User: The target is a DUF6894 family protein from Phenylobacterium sp., possibly just one domain of it: MPKFYFHTQDGHVTHDEDGTILPNLASARREAVRISCQMLRMREDEFWLTRSWQMTVTDEVGLVLFPIDVAAHLSPAVAGTLP

The starting design is a nanobody: QVQLQESGGGLVQPGGSLRLSCAASGFTKMITKMRWYRQAPGEEREFVAFINVLTSSINYADSVKGRFTISRDNGKNTLYLQMNSLKPEDTAVYFCVADLYRDPKSWGQGTQVTVSS

Backbone model:
């Protein structure tokens, strides 16, 4: 069965060194979404420091299969006024 | 730092069973995965199993698949390894390992499992 690597970035890159064996790409997409949701829930305040979070999913030879990007954008009216 | 304490090792006859436990404490960082590794004398550490704390996805090494079961308590930071149908080749020190978000992995001290007649 194929192995997938789930690398994350939120101001700091965290490499997935060991990977996860999953049956297929559909399973990798579900795993990526589940990880992303839980990471965002557990880091609610930290997300707002950069307003972005990214996951890059690769195969065992480093081929990028898909990213997941989460971003928040402030309206021009409030940009630069937040702490 | 996360501190890990293994227990449940011992001497068992071939075909027997043991259940290893690993208690995690000192929660200043988020744990993302919990793992078992083992090391036999004169050999390198060998992956046994992991569970993704965020997704509950589980992976096993081929050599233990179908015989060992990794699990953890909901809401508790205790990791288990149920080892059934033990063979002499399973003799090793078993280590509990925690993957931490943005930190190096944390390793326990190990618990000895000996499978012998």
């Amino acid at each position: 069965m194929p192995k997938f690597y789930f690398h994350t970035q939120d101001g700091h890159v965290t490499h997935d060194e060991d990977g996860t064996i999953l049956p297929n790409l559909a399973s990798a997409r579900r795993e990526a979404v589940r990880i992303s949701c839980q990471m965002l829930r557990m880091r609610e305040d930290e997300f707002w420091l950069t307003r972005s979070w990214q996951m890059t999913v690769t195969d065992e030879v480093g081929l990028v299969l898909f990213p997941i990007d989460v971003a928040a954008h402030l309206s021009p009216a409030v940009a630069g006024t937040l702490p | 730092q996360v501190q890990l304490q293994e227990s449940g090792g011992g001497l068992v006859q071939p075909g027997g069973s043991l259940r290893l436990s690993c208690a995690a404490s000192g929660f200043t960082k988020m744990i993302t995965k919990m793992r078992w590794y083992r090391q036999a004398p004169g050999e390198e550490r060998e992956f046994v199993a992991f569970i993704n704390v965020l997704t509950s996805s589980i992976n096993y090494a081929d050599s233990v698949k179908g015989r060992f079961t990794i699990s953890r308590d909901n809401g508790k930071n205790t990791l288990y390894l149920q080892m059934n149908s033990l063979k002499p080749e399973d003799t090793a020190v078993y280590f509990c390992v925690a993957d931490l978000y943005r930190d190096p992995k944390s390793w326990g001290q190990g618990t000895q499992v000996t499978v012998s007649s």

How does it sit on the target?

Expert: All three CDRs take part. With each chain numbered sequentially, the binder's M30, L54, T55 and S57 meet a target helix running through E31, R34, I35, Q38, M39 and M42. The binder's K33, R35, R102 and K105 form salt bridges with the target's loop aspartates D10, D16 and D18, while its F50 and N59 rest on target T20 and I21. Binder Y101 reaches target D10, M39 and R43. Every structure and outcome here is a computed prediction, with no laboratory measurement behind it.

User: The first step is L54→F/T55→S/K105→E in the binder. What happens?

Expert: Predicted binding is weaker, so the starting design remains the current lead. The variant has no reliable pose. It enlarges the side chain against target Q38 and M39, removes a methyl from the threonine lying on the helix, and puts an acid where lysine pairs with target D18. Any of these could contribute.

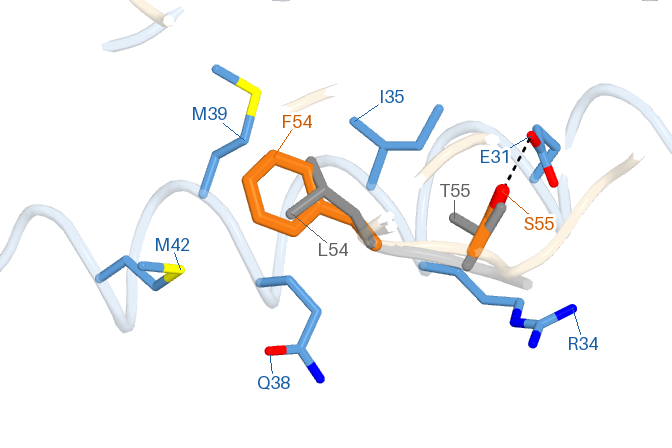
L54→F/T55→S beside target E31, R34, I35, Q38 and M39, with old side chains in gray, new ones in orange and target residues in blue. Only one of the repeated predictions is pictured each time, with dashes for its possible hydrogen bonds; the text follows the consensus of the predictions, so the two can differ.

User: What about M30→I in CDR1?

Expert: Predicted affinity rises, and this becomes the current lead. Methionine packs against the target's M39 and M42; isoleucine keeps both and also reaches R43. A branched, less flexible hydrophobic side chain may settle more firmly on this greasy patch.

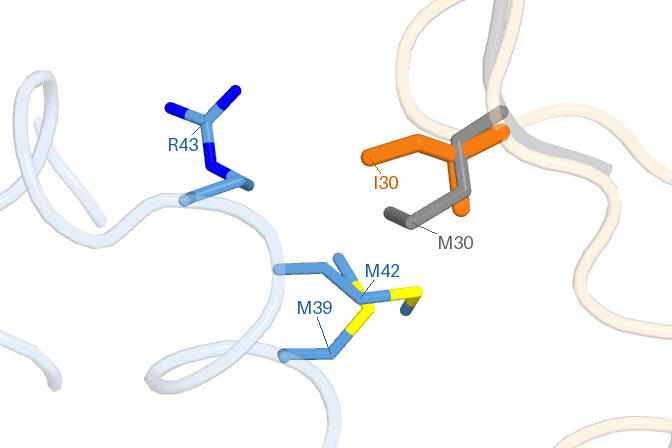
M30→I with target M39, M42 and R43.

User: How does F50→M/Y101→D/R102→K fare?

Expert: The modelled interface deteriorates sharply, and the replacements are dropped. In the current lead, F50 rests on target T20, Y101 hydrogen-bonds to target D10 and lies against M39, R43 and W53, and R102 pairs with that same D10. The variant cannot be placed with confidence. Losing aromatic rings and bringing an acid near D10 are plausible causes, but this step cannot separate them.

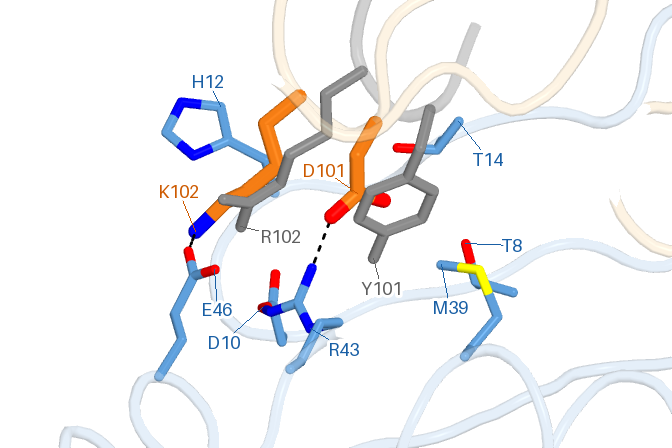
Y101→D/R102→K near target D10, H12, M39 and R43.

User: And N59→I in CDR2?

Expert: It underperforms badly in silico, so N59 stays. The asparagine packs on target I21 and hydrogen-bonds to its backbone. Isoleucine cannot make that bond, and no dependable pose emerges. Although the neighbouring target side chain is hydrophobic, the backbone seems to need a polar partner.

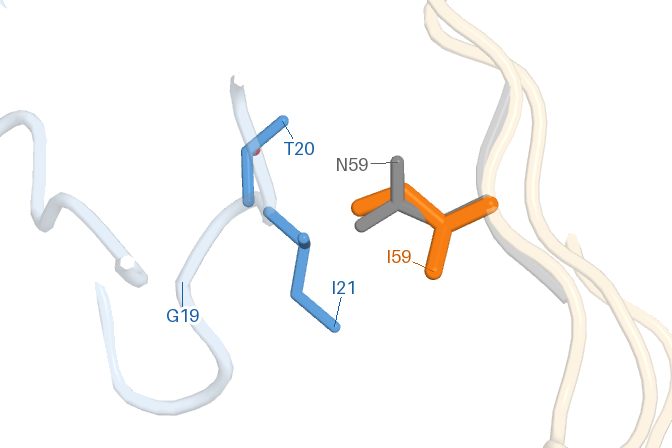
N59→I, laid onto the earlier design's pose, with target G19, T20 and I21.

User: What does L54→N do?

Expert: Predicted affinity falls steeply, and leucine is kept. L54 lies against Q38 and M39 on the target helix, whereas the asparagine variant has no trustworthy placement. The side chains are similar in size, which suggests that leucine's nonpolar surface matters. Hydrophobicity may not be enough, since phenylalanine here is also part of a weaker prediction.

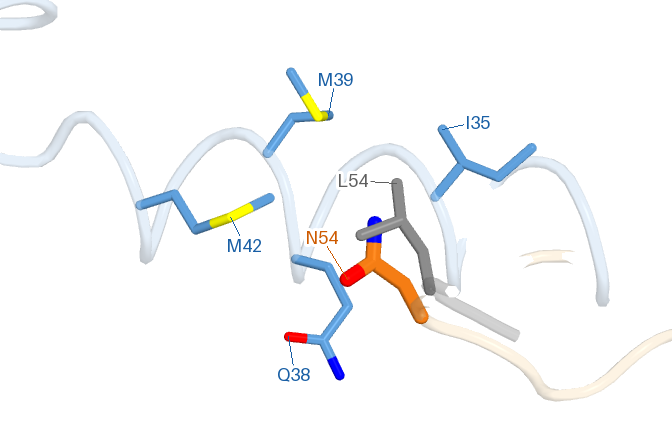
L54→N beside target I35, Q38, M39 and M42.

User: Next is R35→H in the binder's CDR1.

Expert: The modelled interface improves, making this the current lead. Arginine forms a salt bridge with target D18, which histidine only grazes. However, binder K33 now pairs with D18 as well as D16, and binder N59 gains packing on target T20. The shorter side chain may leave its neighbours room to fit better, so giving up a salt bridge need not be a net loss.

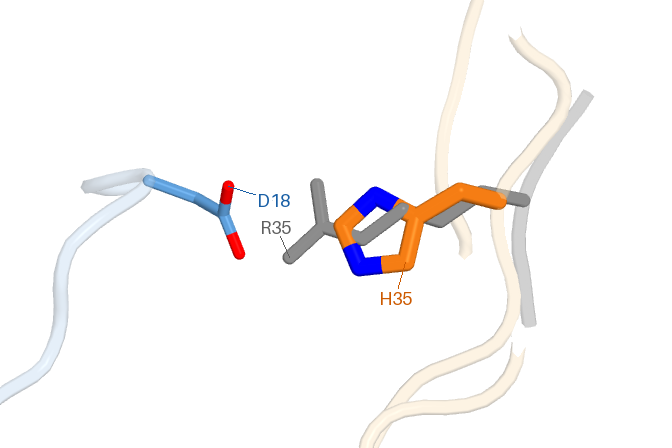
R35→H with target D18.

User: How about S56→D?

Expert: Predicted binding is essentially unchanged, and the current lead keeps its serine. Neither side chain makes lasting contact with the target, which probably explains why the added charge matters so little.

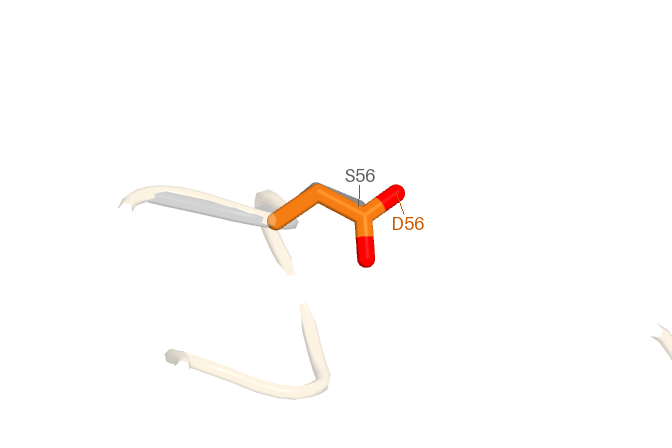
S56→D, with no target residue close enough to be drawn.

User: What comes of K29→Y/L100→D/K105→R?

Expert: This variant outperforms the current lead in silico and takes its place. K29 has no stable partner, but tyrosine packs against target R43 and E46 and hydrogen-bonds to both, its ring and hydroxyl suiting those long, charged side chains. Position 100 stays clear of the target before and after, and R105 preserves the salt bridge to target D18. The tyrosine is the most visible change, though the gain belongs to the set as a whole.

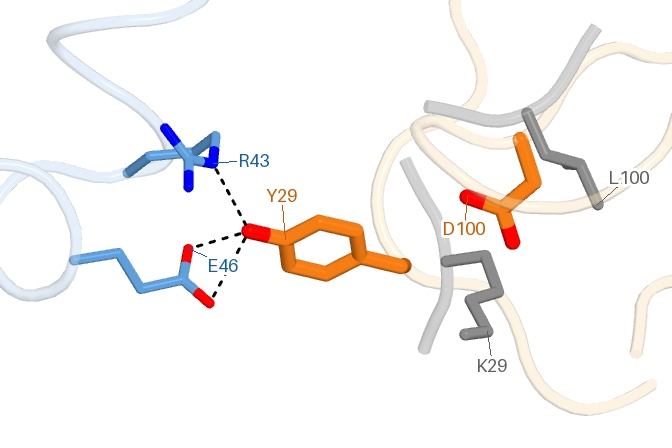
K29→Y/L100→D, with target R43 and E46.

User: What happens with K33→L?

Expert: Predicted binding is much weaker, so lysine stays. K33 forms salt bridges with target D16 and D18. Leucine offers those carboxylates neither charge nor hydrogen bonds, and the pose becomes uncertain. This lysine appears to anchor the binder to the acidic loop.

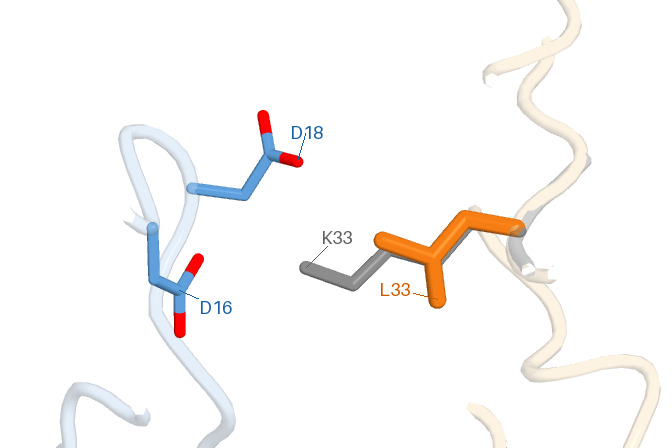
K33→L, laid onto the earlier design's pose, with target D16 and D18.

User: And Y29→F/F50→Y/R102→S?

Expert: Predicted affinity falls a long way, and none of these is carried forward. There is no convincing pose to inspect. Chemically, position 29 loses the hydroxyl available to target R43 and E46, position 50 gains one near target T20, and position 102 loses the charge that pairs with target D10. Their separate effects are unresolved here.

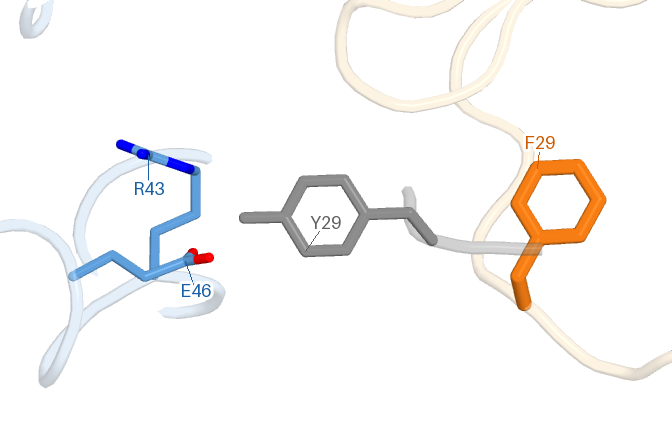
Y29→F, laid onto the earlier design's pose, with target R43 and E46.

User: What does F50→Y do alone?

Expert: The modelled interface deteriorates markedly, so F50 remains. Phenylalanine simply packs on target T20. Tyrosine instead packs on target D18 and G19 and hydrogen-bonds to T20 and the G19 backbone. Those contacts look attractive and do not explain the loss. This replacement could by itself account for the previous result, though that does not clear the others made with it.

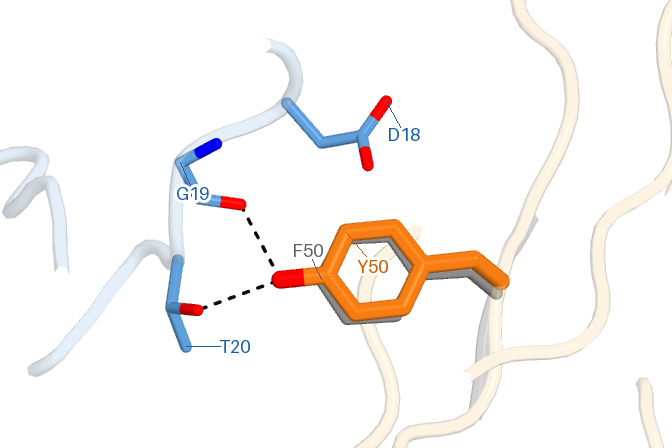
F50→Y with target D18, G19 and T20.

User: How does Y101→I in CDR3 compare?

Expert: It underperforms by a wide margin in silico and is set aside. Tyrosine hydrogen-bonds to target D10 and packs on D10, T14, M39 and R43; isoleucine retains only M39 and R43. Binder Y29 also loses its hold on target R43, and binder I30 leaves M39. New contacts from binder F50 to target G19 and binder R102 to target E46 do not compensate. Tyrosine's reach seems to tie the acidic loop and helix into one binding surface.

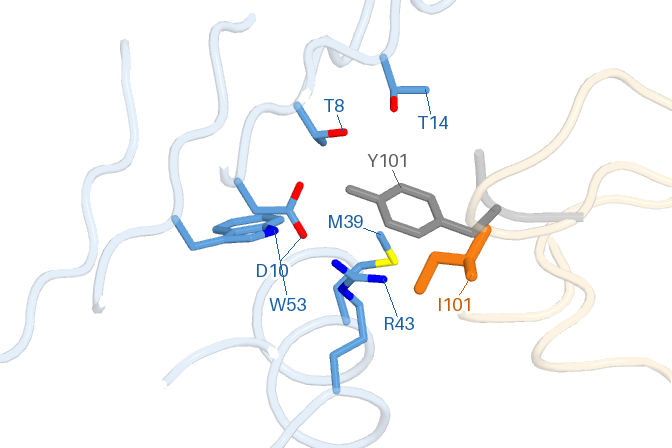
Y101→I among target D10, T14, M39 and R43.

User: What about I30→M in the present design?

Expert: Predicted binding is weaker, and isoleucine is retained. Both residues now touch target M39, M42 and R43, but with methionine, binder Y29 stops packing on R43 and binder T55 loses its backbone hydrogen bond to target R34. Isoleucine's advantage may therefore lie in how it seats the surrounding residues, more than in which ones it touches.

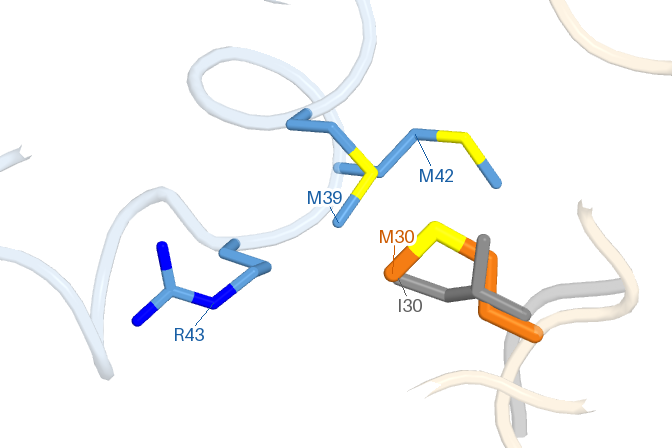
I30→M with target M39, M42 and R43.

User: And S57→D in CDR2?

Expert: Predicted affinity falls sharply, leaving the current lead in place. Serine hydrogen-bonds to target E31. Aspartate would set one negative charge against another, a likely reason that no reliable pose is found. The same replacement is neutral next door at binder position 56, which has no target partner.

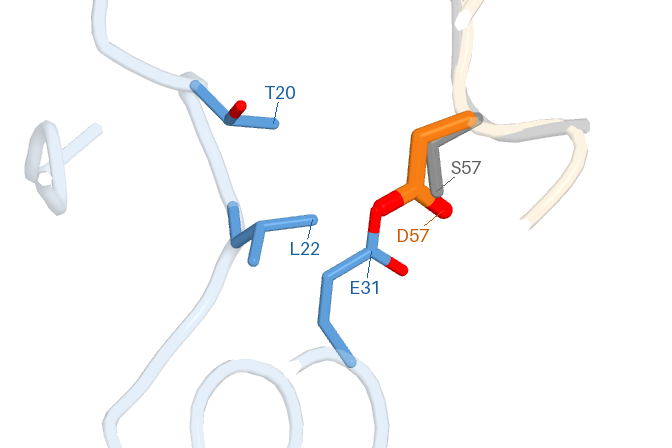
S57→D, laid onto the earlier design's pose, with target T20, L22 and E31.

User: What is the result of Y29→W/D99→S/R102→G?

Expert: The modelled interface deteriorates severely, and the set is discarded. Tryptophan does not keep tyrosine's contacts with target R43 and E46. Serine removes a negative charge near target D18 but scarcely touches it. Glycine gives up arginine's salt bridge to target D10 and packing on H12, merely brushing H15, E17 and D18. Binder H35 gains a hydrogen bond to D18, yet binder Y101 loses D10 and binder I30 loses M39. The binder appears to shift, and no single replacement can be blamed.

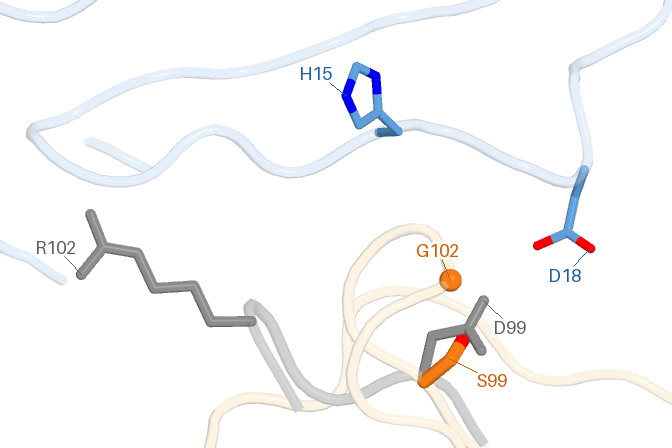
D99→S/R102→G, with the old binder laid onto the new pose, near target H15 and D18.

User: How does T55→L fare?

Expert: Predicted binding is far weaker, so threonine stays. T55 hydrogen-bonds to target E31, packs on E31, R34 and I35, and makes a backbone hydrogen bond to R34. Leucine is bulkier and lacks the hydroxyl, either of which could disturb this close fit. Its variant has no confidently modelled position.

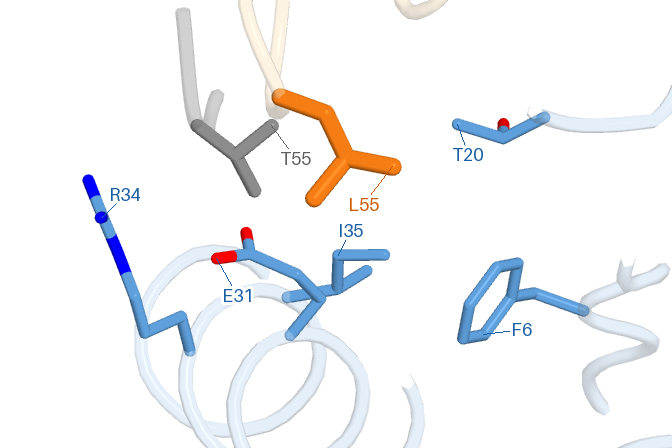
T55→L beside target E31, R34 and I35.

User: And T55→I?

Expert: This variant also underperforms heavily in silico, again without a dependable pose, and is not kept. Isoleucine shares threonine's branching but cannot hydrogen-bond to target E31 through its side chain, so branching alone seems insufficient. Serine keeps the hydroxyl, but appears only in a weaker combination, leaving threonine the best-supported choice.

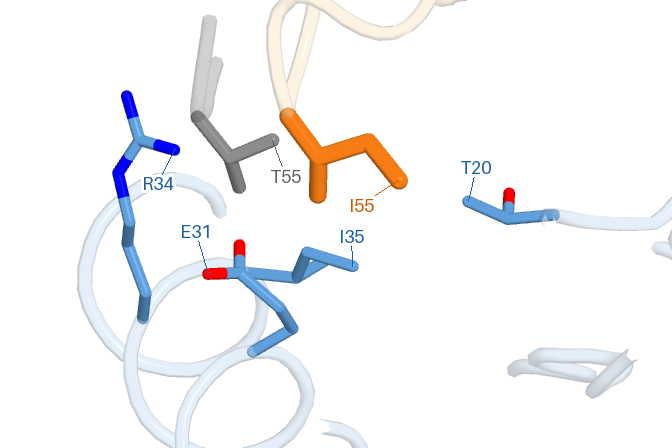
T55→I beside target T20, E31, R34 and I35.

User: Which design comes out best overall?

Expert: The one carrying K29→Y/M30→I/R35→H/L100→D/K105→R. Its predicted binding is much stronger than the starting design's, and its interface is modelled with confidence.

Its sequence is: QVQLQESGGGLVQPGGSLRLSCAASGFTYIITKMHWYRQAPGEEREFVAFINVLTSSINYADSVKGRFTISRDNGKNTLYLQMNSLKPEDTAVYFCVADDYRDPRSWGQGTQVTVSS

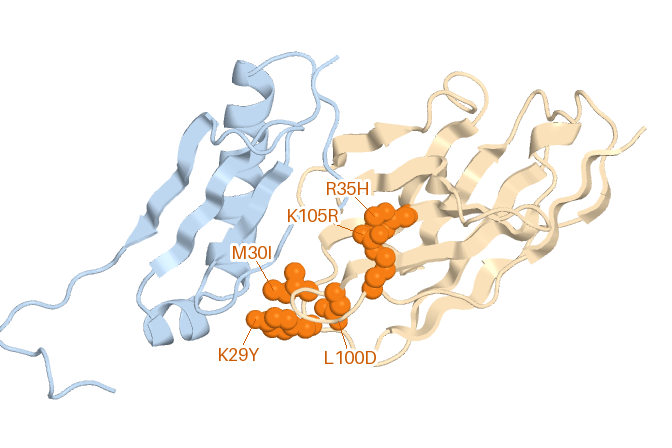
The whole final complex, with the target in pale blue, the binder in pale orange and side chains that differ from the start as orange spheres.

User: What does this target want from a binder?

Expert: Along the target helix, the predictions favor aliphatic side chains at binder I30 and L54 against M39 and its neighbours, and small hydroxyl-bearing ones at binder T55 and S57 facing E31. Binder Y101 spans from target D10 to M39 and R43. Binder Y29 suits target R43 and E46, though it is only tested alongside other replacements.

Against the acidic loop, they favor well-placed positive charge, most clearly binder K33 at target D16 and D18. Binder R102 and R105 also form salt bridges, but their individual worth is not isolated, and histidine is preferred to arginine at binder position 35. Target T20 and I21 are best served by the plain ring of binder F50 and the backbone-binding amide of binder N59.

The predictions argue against an acid facing target E31, against purely hydrophobic replacements at binder positions 33, 55, 59 and 101, and against asparagine at 54 or tyrosine at 50. They favor side chains that preserve the fit of their neighbours, even over ones that make extra contacts.